# Antibody substitutions against ribosomal protein bS18

A lone tryptophan, next to last in the chain, marks this site on small ribosomal subunit protein bS18 from Candidatus Bipolaricaulota. Helices and loops also contribute tyrosines, leucines, lysines and other polar residues. Nothing here has been assayed: all structures and effects on binding are a model's predictions.

Target: MGRRRSNRCAACEGEIDLDYKQYNKLKQFTNRSGKILPRRATKLCEKHQRKAAEAIKSARYLGLLPYGDEHGSPWK

Starting antibody Fv: VH: QVQLVQSGAEVKKPGSSVKVSCKASGGSISGYSIHWVRQAPGQGLEWMGIIIPARGFTYYNQRFKGRVTITADESTSTAYMELSSLRSEDTAVYYCARIESGKFFGNFFDVWGQGTLVTVSS VL: DIVMTQTPLSLSVTPGQPASISCRSSQSLYLAGGKYSLHWYLQKPGQSPQLLIYEASNRFSGVPDRFSGSGSGTDFTLKISRVEAEDVGVYYCMQRIQILTTFGQGTKLEIK

Co-folded model of the target and the binder:
Amino acid sequence: MGRRRSNRCAACEGEIDLDYKQYNKLKQFTNRSGKILPRRATKLCEKHQRKAAEAIKSARYLGLLPYGDEHGSPWK
Amino acid sequence: QVQLVQSGAEVKKPGSSVKVSCKASGGSISGYSIHWVRQAPGQGLEWMGIIIPARGFTYYNQRFKGRVTITADESTSTAYMELSSLRSEDTAVYYCARIESGKFFGNFFDVWGQGTLVTVSS
Amino acid sequence: DIVMTQTPLSLSVTPGQPASISCRSSQSLYLAGGKYSLHWYLQKPGQSPQLLIYEASNRFSGVPDRFSGSGSGTDFTLKISRVEAEDVGVYYCMQRIQILTTFGQGTKLEIK
Repeated sequence: MGRRRSNRCAACEGEIDLDYKQYNKLKQFTNRSGKILPRRATKLCEKHQRKAAEAIKSARYLGLLPYGDEHGSPWK
Repeated sequence: QVQLVQSGAEVKKPGSSVKVSCKASGGSISGYSIHWVRQAPGQGLEWMGIIIPARGFTYYNQRFKGRVTITADESTSTAYMELSSLRSEDTAVYYCARIESGKFFGNFFDVWGQGTLVTVSS
Repeated sequence: DIVMTQTPLSLSVTPGQPASISCRSSQSLYLAGGKYSLHWYLQKPGQSPQLLIYEASNRFSGVPDRFSGSGSGTDFTLKISRVEAEDVGVYYCMQRIQILTTFGQGTKLEIK
């Protein structure tokens, strides 16, 4: 068991706001290459999964998060 | 190497405005976010806001609601901070600082300007 | 706003002795990959702040190895193994887990 425990949606529980202002927290919903993780990995409900994706894309556009291969090493 | 060089000290009257410049020497502001942080005499650091010049994005600390404006001119590698409706409690040293943008990690200020003292008094 | 609380607010240390500064955040500063958005700065008298430790535990270029950082979640510590005269100044922790950046109140370190 090397993974997280609960499958509860963190955004439903109020643990994170899914908007660009929380851009650094949104990194937990991306993989090593910076791609948005699927619902089974994020443990977000469908509504919040869409909202996280929108927030991550907004943060990328604003220059707060990198696109794609700008990571070089995903978790440098 | 790269330095952030700020404009000189200013003495201002209450109700007026001040505009402080921050010029990157030995580099450019492209690829960076520029931040403004102030420090009142004997006090701690207070973050005022950010600009990402490449995107024209700005975000301000709500404590300054409507009084702070941050701009940048990439052609001169200079950022500006304007604070309006000055009060005596705005007396502080104003710093600019940069963060390399477009990186997944490394969200820290790696270079700071020398600071600009703004004194607000009658 | 994420509140950053430093303790102690003032330290007086005999040269060669260790010092420890605590920083606590009102929210988790976890980023990803075991990293935290928590940075330590030193402002020496009359100077601008300078980066010491980034992402909780990494020394910035040129920072002596007597400085170390540790912690996770909401609780972080800066340690100086042997305080030297040049370490005098005010130490600040800073978070950037969100755009709105906040600092701790500062910890003044003096030599006695």

Numbering is sequential along each chain. Antibody residues are marked VH or VL, and unmarked residues belong to the target. Each variant is built on the running best and compared with it.

## VH F104T

Problem: Can threonine replace this CDR-H3 phenylalanine?

Solution: With VH F104T, predicted affinity is lower, so the start remains the running best. VH Phe104 lies against Lys27, Pro66 and Trp75, and its backbone hydrogen-bonds to Lys27. Threonine may be too small and polar for this surface, but the variant cannot be placed reliably, leaving its contacts uncertain.

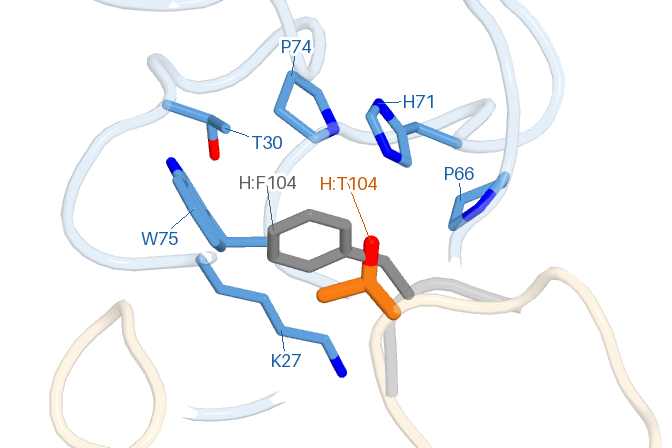
VH F104T near Lys27, Pro66 and Trp75, with the old side chain gray, the new one orange and target residues blue. Dashes in these pictures mark polar contacts in a single prediction; the description keeps to bonds found in a majority of the models.

## VL L31I

Problem: Does swapping leucine for its isomer matter in CDR-L1?

Solution: VL L31I is predicted to strengthen binding and is carried forward. Leucine touches only Asn24, whereas isoleucine also reaches Lys27, a contact that VL Ala32 gives up. Branching nearer the backbone may fit this helix better.

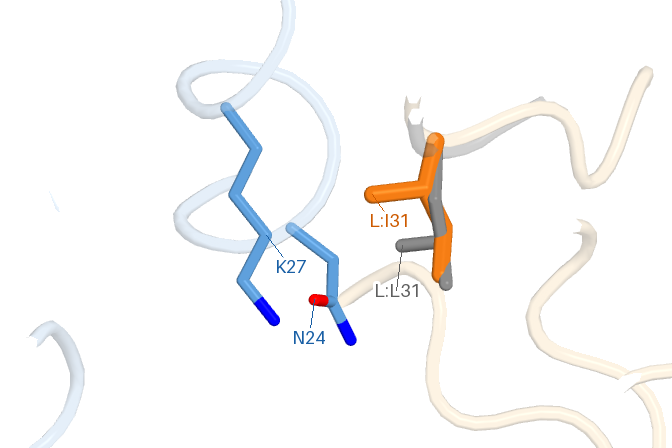
VL L31I with Asn24 and Lys27.

## VH R55L

Problem: What happens when this CDR-H2 arginine becomes leucine?

Solution: Predicted binding is greatly reduced by VH R55L, so arginine stays. Both side chains rest against Tyr61 and Leu62, but leucine cannot make arginine's hydrogen bond to the Tyr61 backbone. Shape and charge change too, so this variant alone cannot pin the loss on that bond.

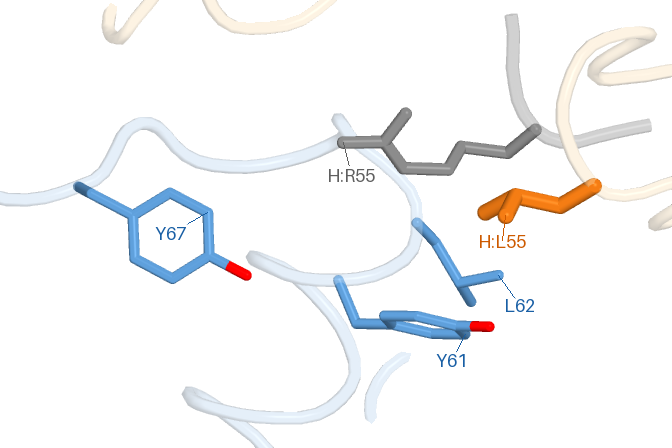
VH R55L with Tyr61, Leu62 and Tyr67.

## VH F105Y

Problem: What does a hydroxyl do on this CDR-H3 ring?

Solution: VH F105Y leaves predicted binding essentially unchanged and is not kept. In the running best, phenylalanine leans on Arg32, while tyrosine only grazes Arg32 and Lys27. Close packing here appears to matter little.

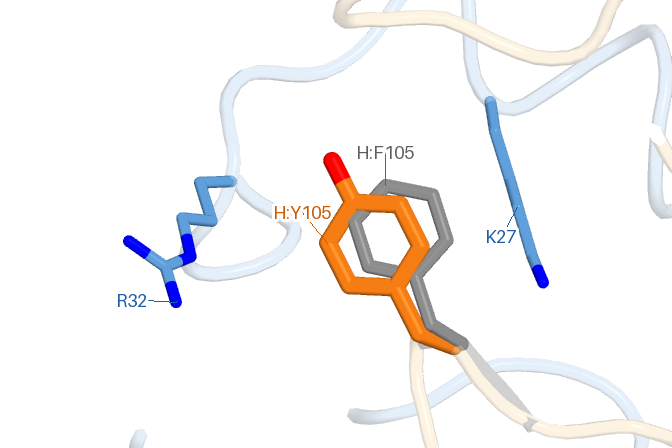
VH F105Y with Lys27 and Arg32.

## VL Q98Y

Problem: How does tyrosine fare in place of this CDR-L3 glutamine?

Solution: VL Q98Y is predicted to weaken binding, and glutamine remains. The ring contacts Lys21 and Gln22 but lacks glutamine's hydrogen bond to Gln22. VL Ile31 also loses Asn24, and VL Ile99 loses Tyr20, suggesting that the added bulk unsettles the surrounding fit.

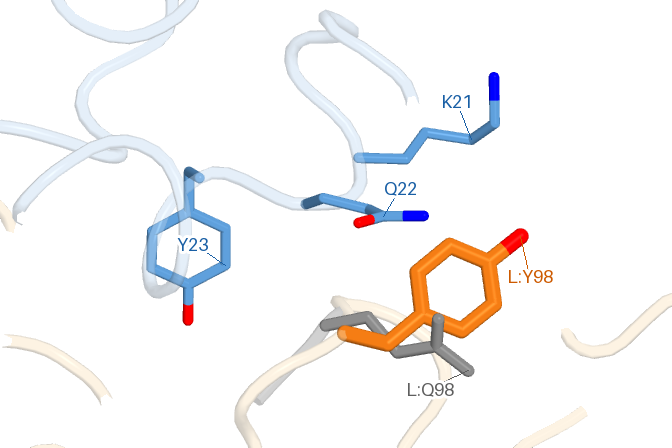
VL Q98Y with Lys21, Gln22 and Tyr23.

## VH R55G

Problem: What if the CDR-H2 arginine's side chain is removed altogether?

Solution: With VH R55G, predicted affinity is about the same, and the running best stands. Glycine makes no lasting contact, giving up both the Tyr61 hydrogen bond and the packing against Tyr61 and Leu62. The bond therefore seems dispensable, and the contacts do not explain leucine's large penalty.

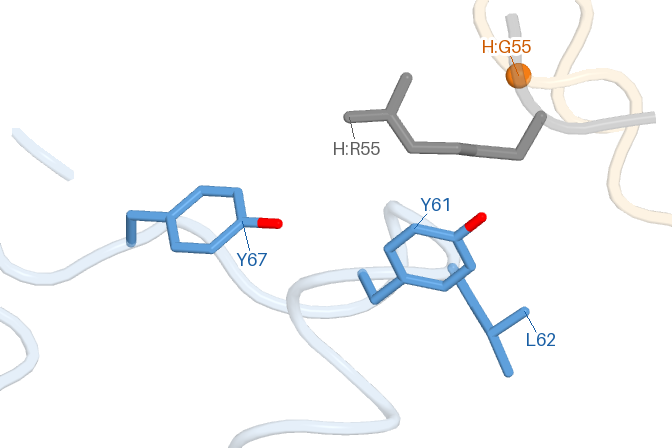
VH R55G with Tyr61, Leu62 and Tyr67.

## VH Y59W

Problem: Does a larger ring make a difference at this CDR-H2 position?

Solution: Predicted binding is effectively unchanged by VH Y59W, so tyrosine stays. Tryptophan preserves the Lys21 contact and adds one with Tyr20. Touching more of the target does not necessarily improve a design.

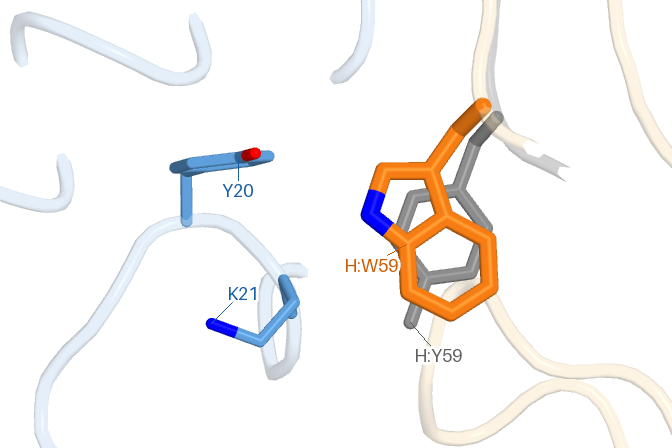
VH Y59W with Tyr20 and Lys21.

## VH F57L

Problem: Can leucine stand in for this CDR-H2 phenylalanine?

Solution: VH F57L gives lower predicted affinity and is set aside. Phenylalanine spans Tyr20 and Leu62. Leucine holds only Tyr20, and the antibody sits differently on the target. A broad, flat ring may be needed to bridge the two segments.

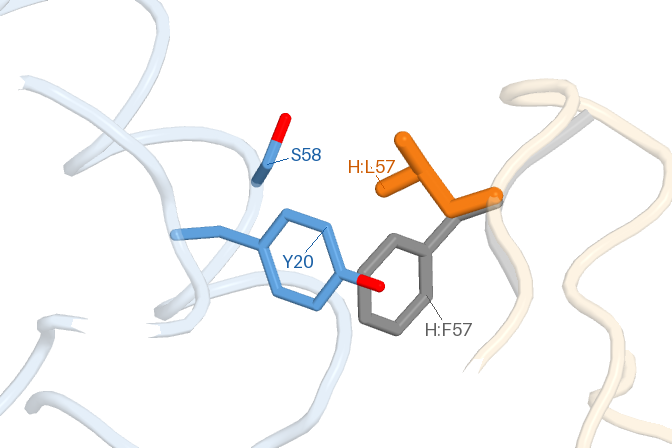
VH F57L with Tyr20 and Ser58.

## VL R96N

Problem: What follows from replacing this CDR-L3 arginine with asparagine?

Solution: Predicted affinity is higher with VL R96N, which joins the running best. Arginine's hydrogen bond to Tyr23 goes, while the backbone bond to Asn24 persists. Elsewhere, VL Ser37 gains a hydrogen bond to Asn24, and VH Asn107 switches its bond from Tyr23 to Lys27. A shorter, neutral side chain may let these polar groups settle while reducing positive charge near the target's lysines.

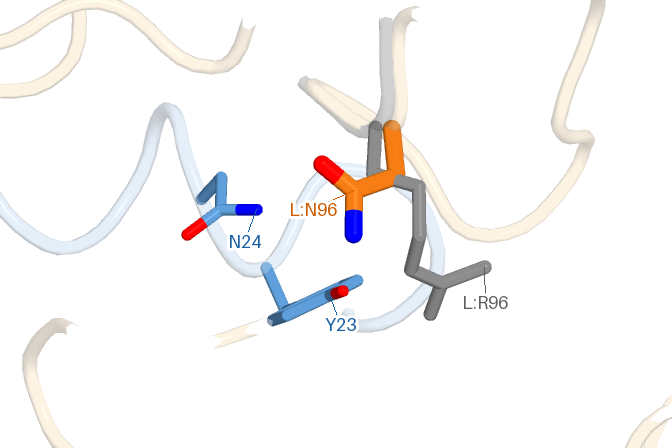
VL R96N with Tyr23 and Asn24.

## VL I99D

Problem: How does aspartate compare with isoleucine at this CDR-L3 position?

Solution: VL I99D is predicted to weaken binding sharply and is dropped. Isoleucine nestles among Tyr20, Lys21, Tyr23 and Leu64, with a backbone-to-backbone hydrogen bond to Lys21. Aspartate merely brushes Lys21 and Gln22, and CDR-H3 contacts shift from Asn31 and Arg32 toward Pro74 and Trp75. Burying a charge in this largely nonpolar patch is probably costly, even beside a lysine.

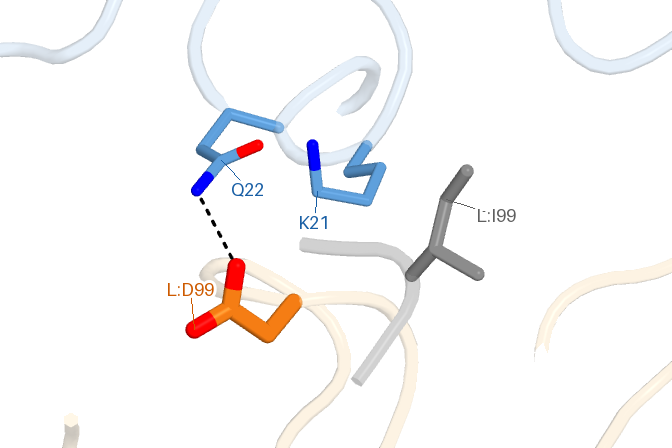
VL I99D with Lys21 and Gln22.

## VL I99Y

Problem: What about tyrosine at the same position?

Solution: Predicted binding is reduced with VL I99Y, so isoleucine remains. Tyrosine still meets Tyr20, Lys21 and Leu64 but loses Tyr23 and the backbone bond to Lys21. The ring seems to supply some of the nonpolar surface without matching isoleucine's shape.

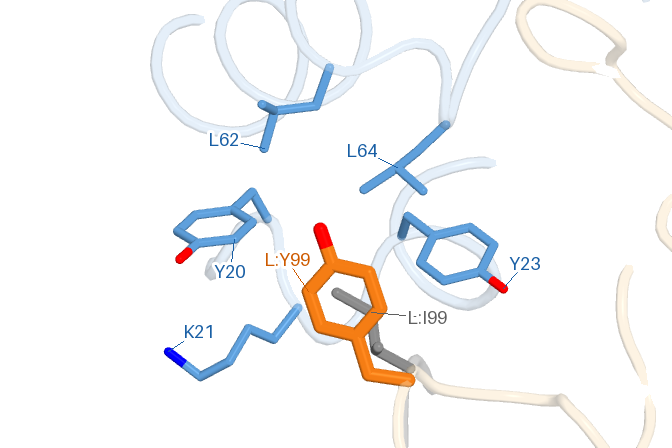
VL I99Y with Tyr20, Lys21, Tyr23 and Leu64.

## VH F104L

Problem: Can leucine replace this CDR-H3 phenylalanine?

Solution: VH F104L leaves predicted affinity about level and is not adopted. Leucine retains the backbone bond to Lys27 and the packing against Lys27, Arg32 and Pro66, trading Asn31 for Ser33 and Gly34. Taken with the threonine variant, this suggests that hydrophobic bulk matters here more than aromaticity.

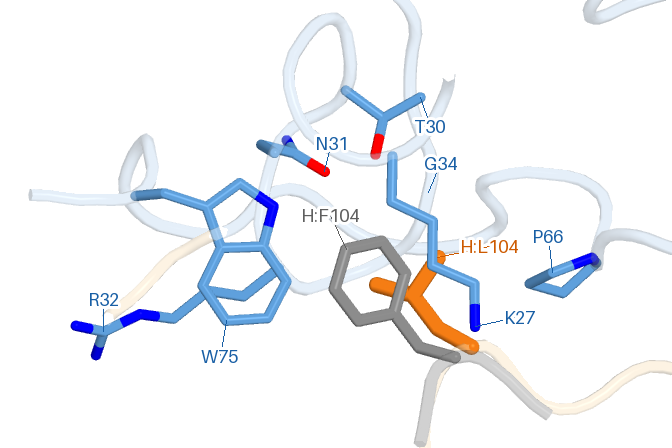
VH F104L with Lys27, Asn31, Arg32, Gly34 and Pro66.

## VH G31M

Problem: What does a long side chain do in place of this CDR-H1 glycine?

Solution: With VH G31M, predicted binding is virtually unchanged, and glycine is retained. Methionine lies against Trp75, which glycine scarcely reaches. The cost of ordering a flexible side chain against the target's tail may offset the contact.

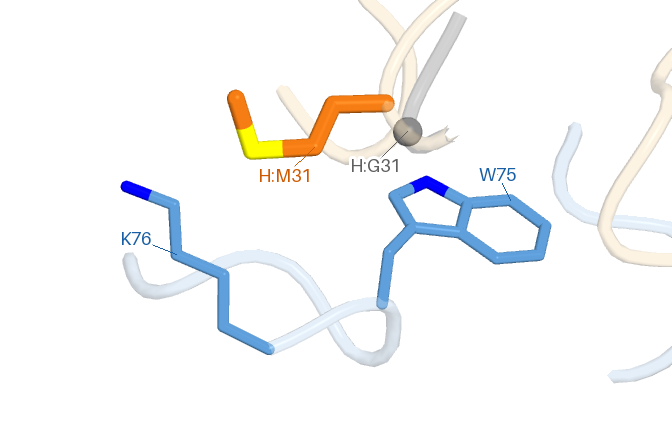
VH G31M with Trp75 and Lys76.

## VH F57Y

Problem: What does a hydroxyl do on this CDR-H2 ring?

Solution: Predicted binding is improved by VH F57Y, making this variant the running best. Tyrosine keeps the bridge between Tyr20 and Leu62 and adds a hydrogen bond to Tyr20. VH Ile52 also gains contact with Leu62, and VH Ser101 with Gly63. The benefit plausibly comes from adding a polar bond while preserving the ring that leucine lacks.

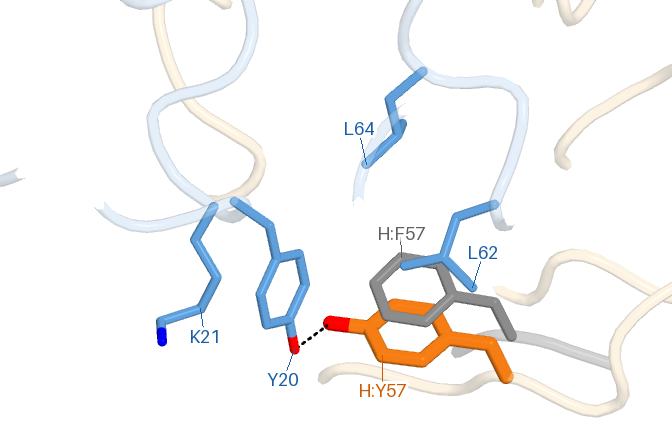
VH F57Y with Tyr20, Lys21, Leu62 and Leu64.

## VH F105Y on the updated design

Problem: Does this CDR-H3 substitution behave differently alongside VL R96N and VH F57Y?

Solution: VH F105Y again leaves predicted binding about the same, so phenylalanine stays. This time both rings rest on Arg32, and the hydroxyl finds no hydrogen-bond partner on the target.

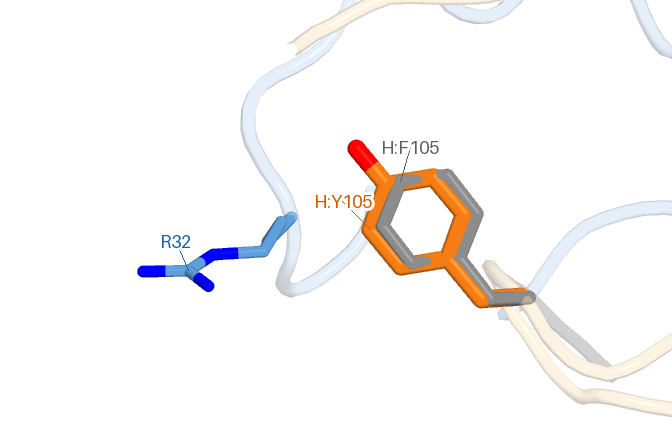
VH F105Y with Arg32.

## VH I52W

Problem: How does tryptophan fare in place of this CDR-H2 isoleucine?

Solution: Predicted affinity is lower with VH I52W, which is not kept. Isoleucine contacts Leu62, Leu64 and Trp75. Tryptophan holds both leucines and hydrogen-bonds to the Leu62 backbone, but loses Trp75. That loss, or the strain of fitting a larger ring, may outweigh the new bond.

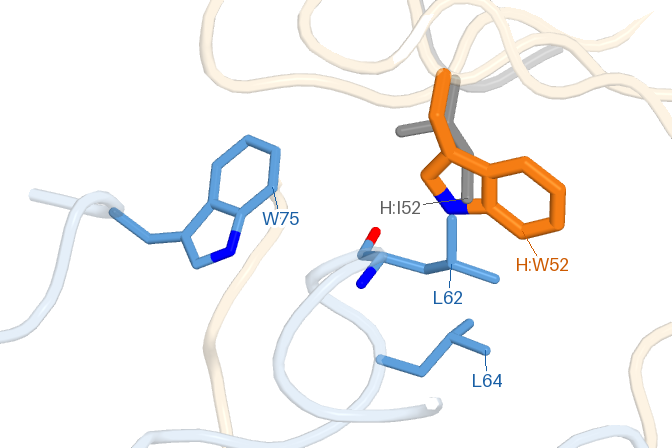
VH I52W with Leu62, Leu64 and Trp75.

## VH Y59Q

Problem: Can glutamine take over from this CDR-H2 tyrosine?

Solution: VH Y59Q makes no clear difference to predicted affinity, and the running best stands. Tyrosine lies along Lys21, whereas glutamine only skims Tyr20 and Lys21. Since tryptophan is also neutral in effect, this position probably contributes little.

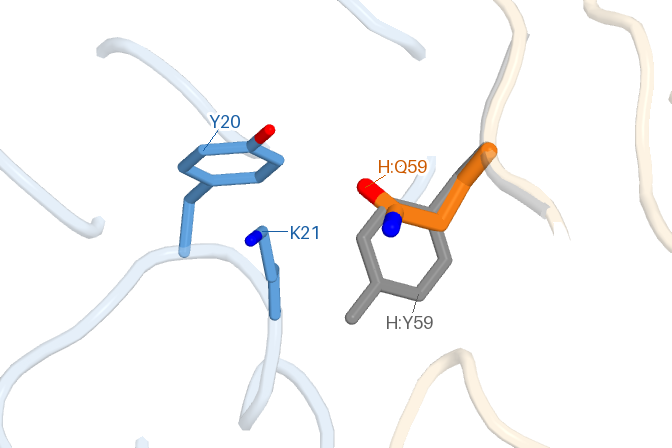
VH Y59Q with Tyr20 and Lys21.

## The overall best design

The best design combines VL L31I, VL R96N and VH F57Y. Its predicted affinity is much higher than the start's, and its interface is modelled with confidence.

Sequence: VH: QVQLVQSGAEVKKPGSSVKVSCKASGGSISGYSIHWVRQAPGQGLEWMGIIIPARGYTYYNQRFKGRVTITADESTSTAYMELSSLRSEDTAVYYCARIESGKFFGNFFDVWGQGTLVTVSS VL: DIVMTQTPLSLSVTPGQPASISCRSSQSLYIAGGKYSLHWYLQKPGQSPQLLIYEASNRFSGVPDRFSGSGSGTDFTLKISRVEAEDVGVYYCMQNIQILTTFGQGTKLEIK

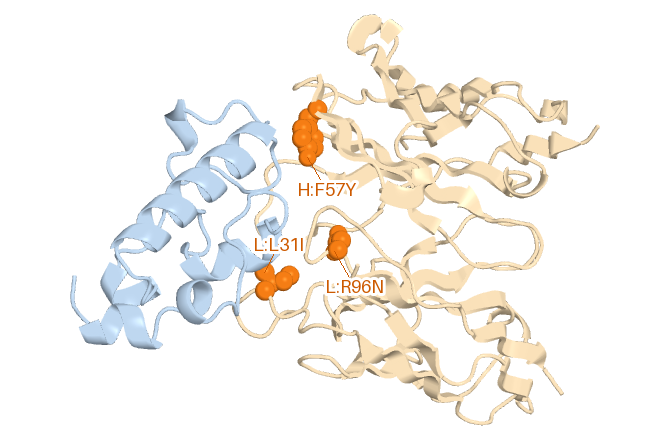
The whole complex, with the target pale blue, the antibody pale orange and side chains that differ from the start as orange spheres.

## What this target wants from a binder

The predictions favor well-fitted nonpolar packing at four positions. Isoleucine suits VL 99, among Tyr20, Lys21, Tyr23 and Leu64, and also VH 52, against Leu62, Leu64 and Trp75. VH 57 does best with a ring spanning Tyr20 and Leu62, preferably tyrosine with its hydrogen bond. VH 104 accepts either phenylalanine or leucine beside Lys27 and Pro66.

Along the polar stretch from Gln22 to Lys27, they favor neutral amides, VL Asn96 and VL Gln98, together with the branched VL Ile31. VH 31, VH 59 and VH 105 tolerate the substitutions tried without gaining from them.

The predictions argue against aspartate at VL 99, large rings at VL 98, VL 99 or VH 52, threonine at VH 104, and leucine at VH 57. Leucine is also best avoided at VH 55, where arginine and glycine do about equally well.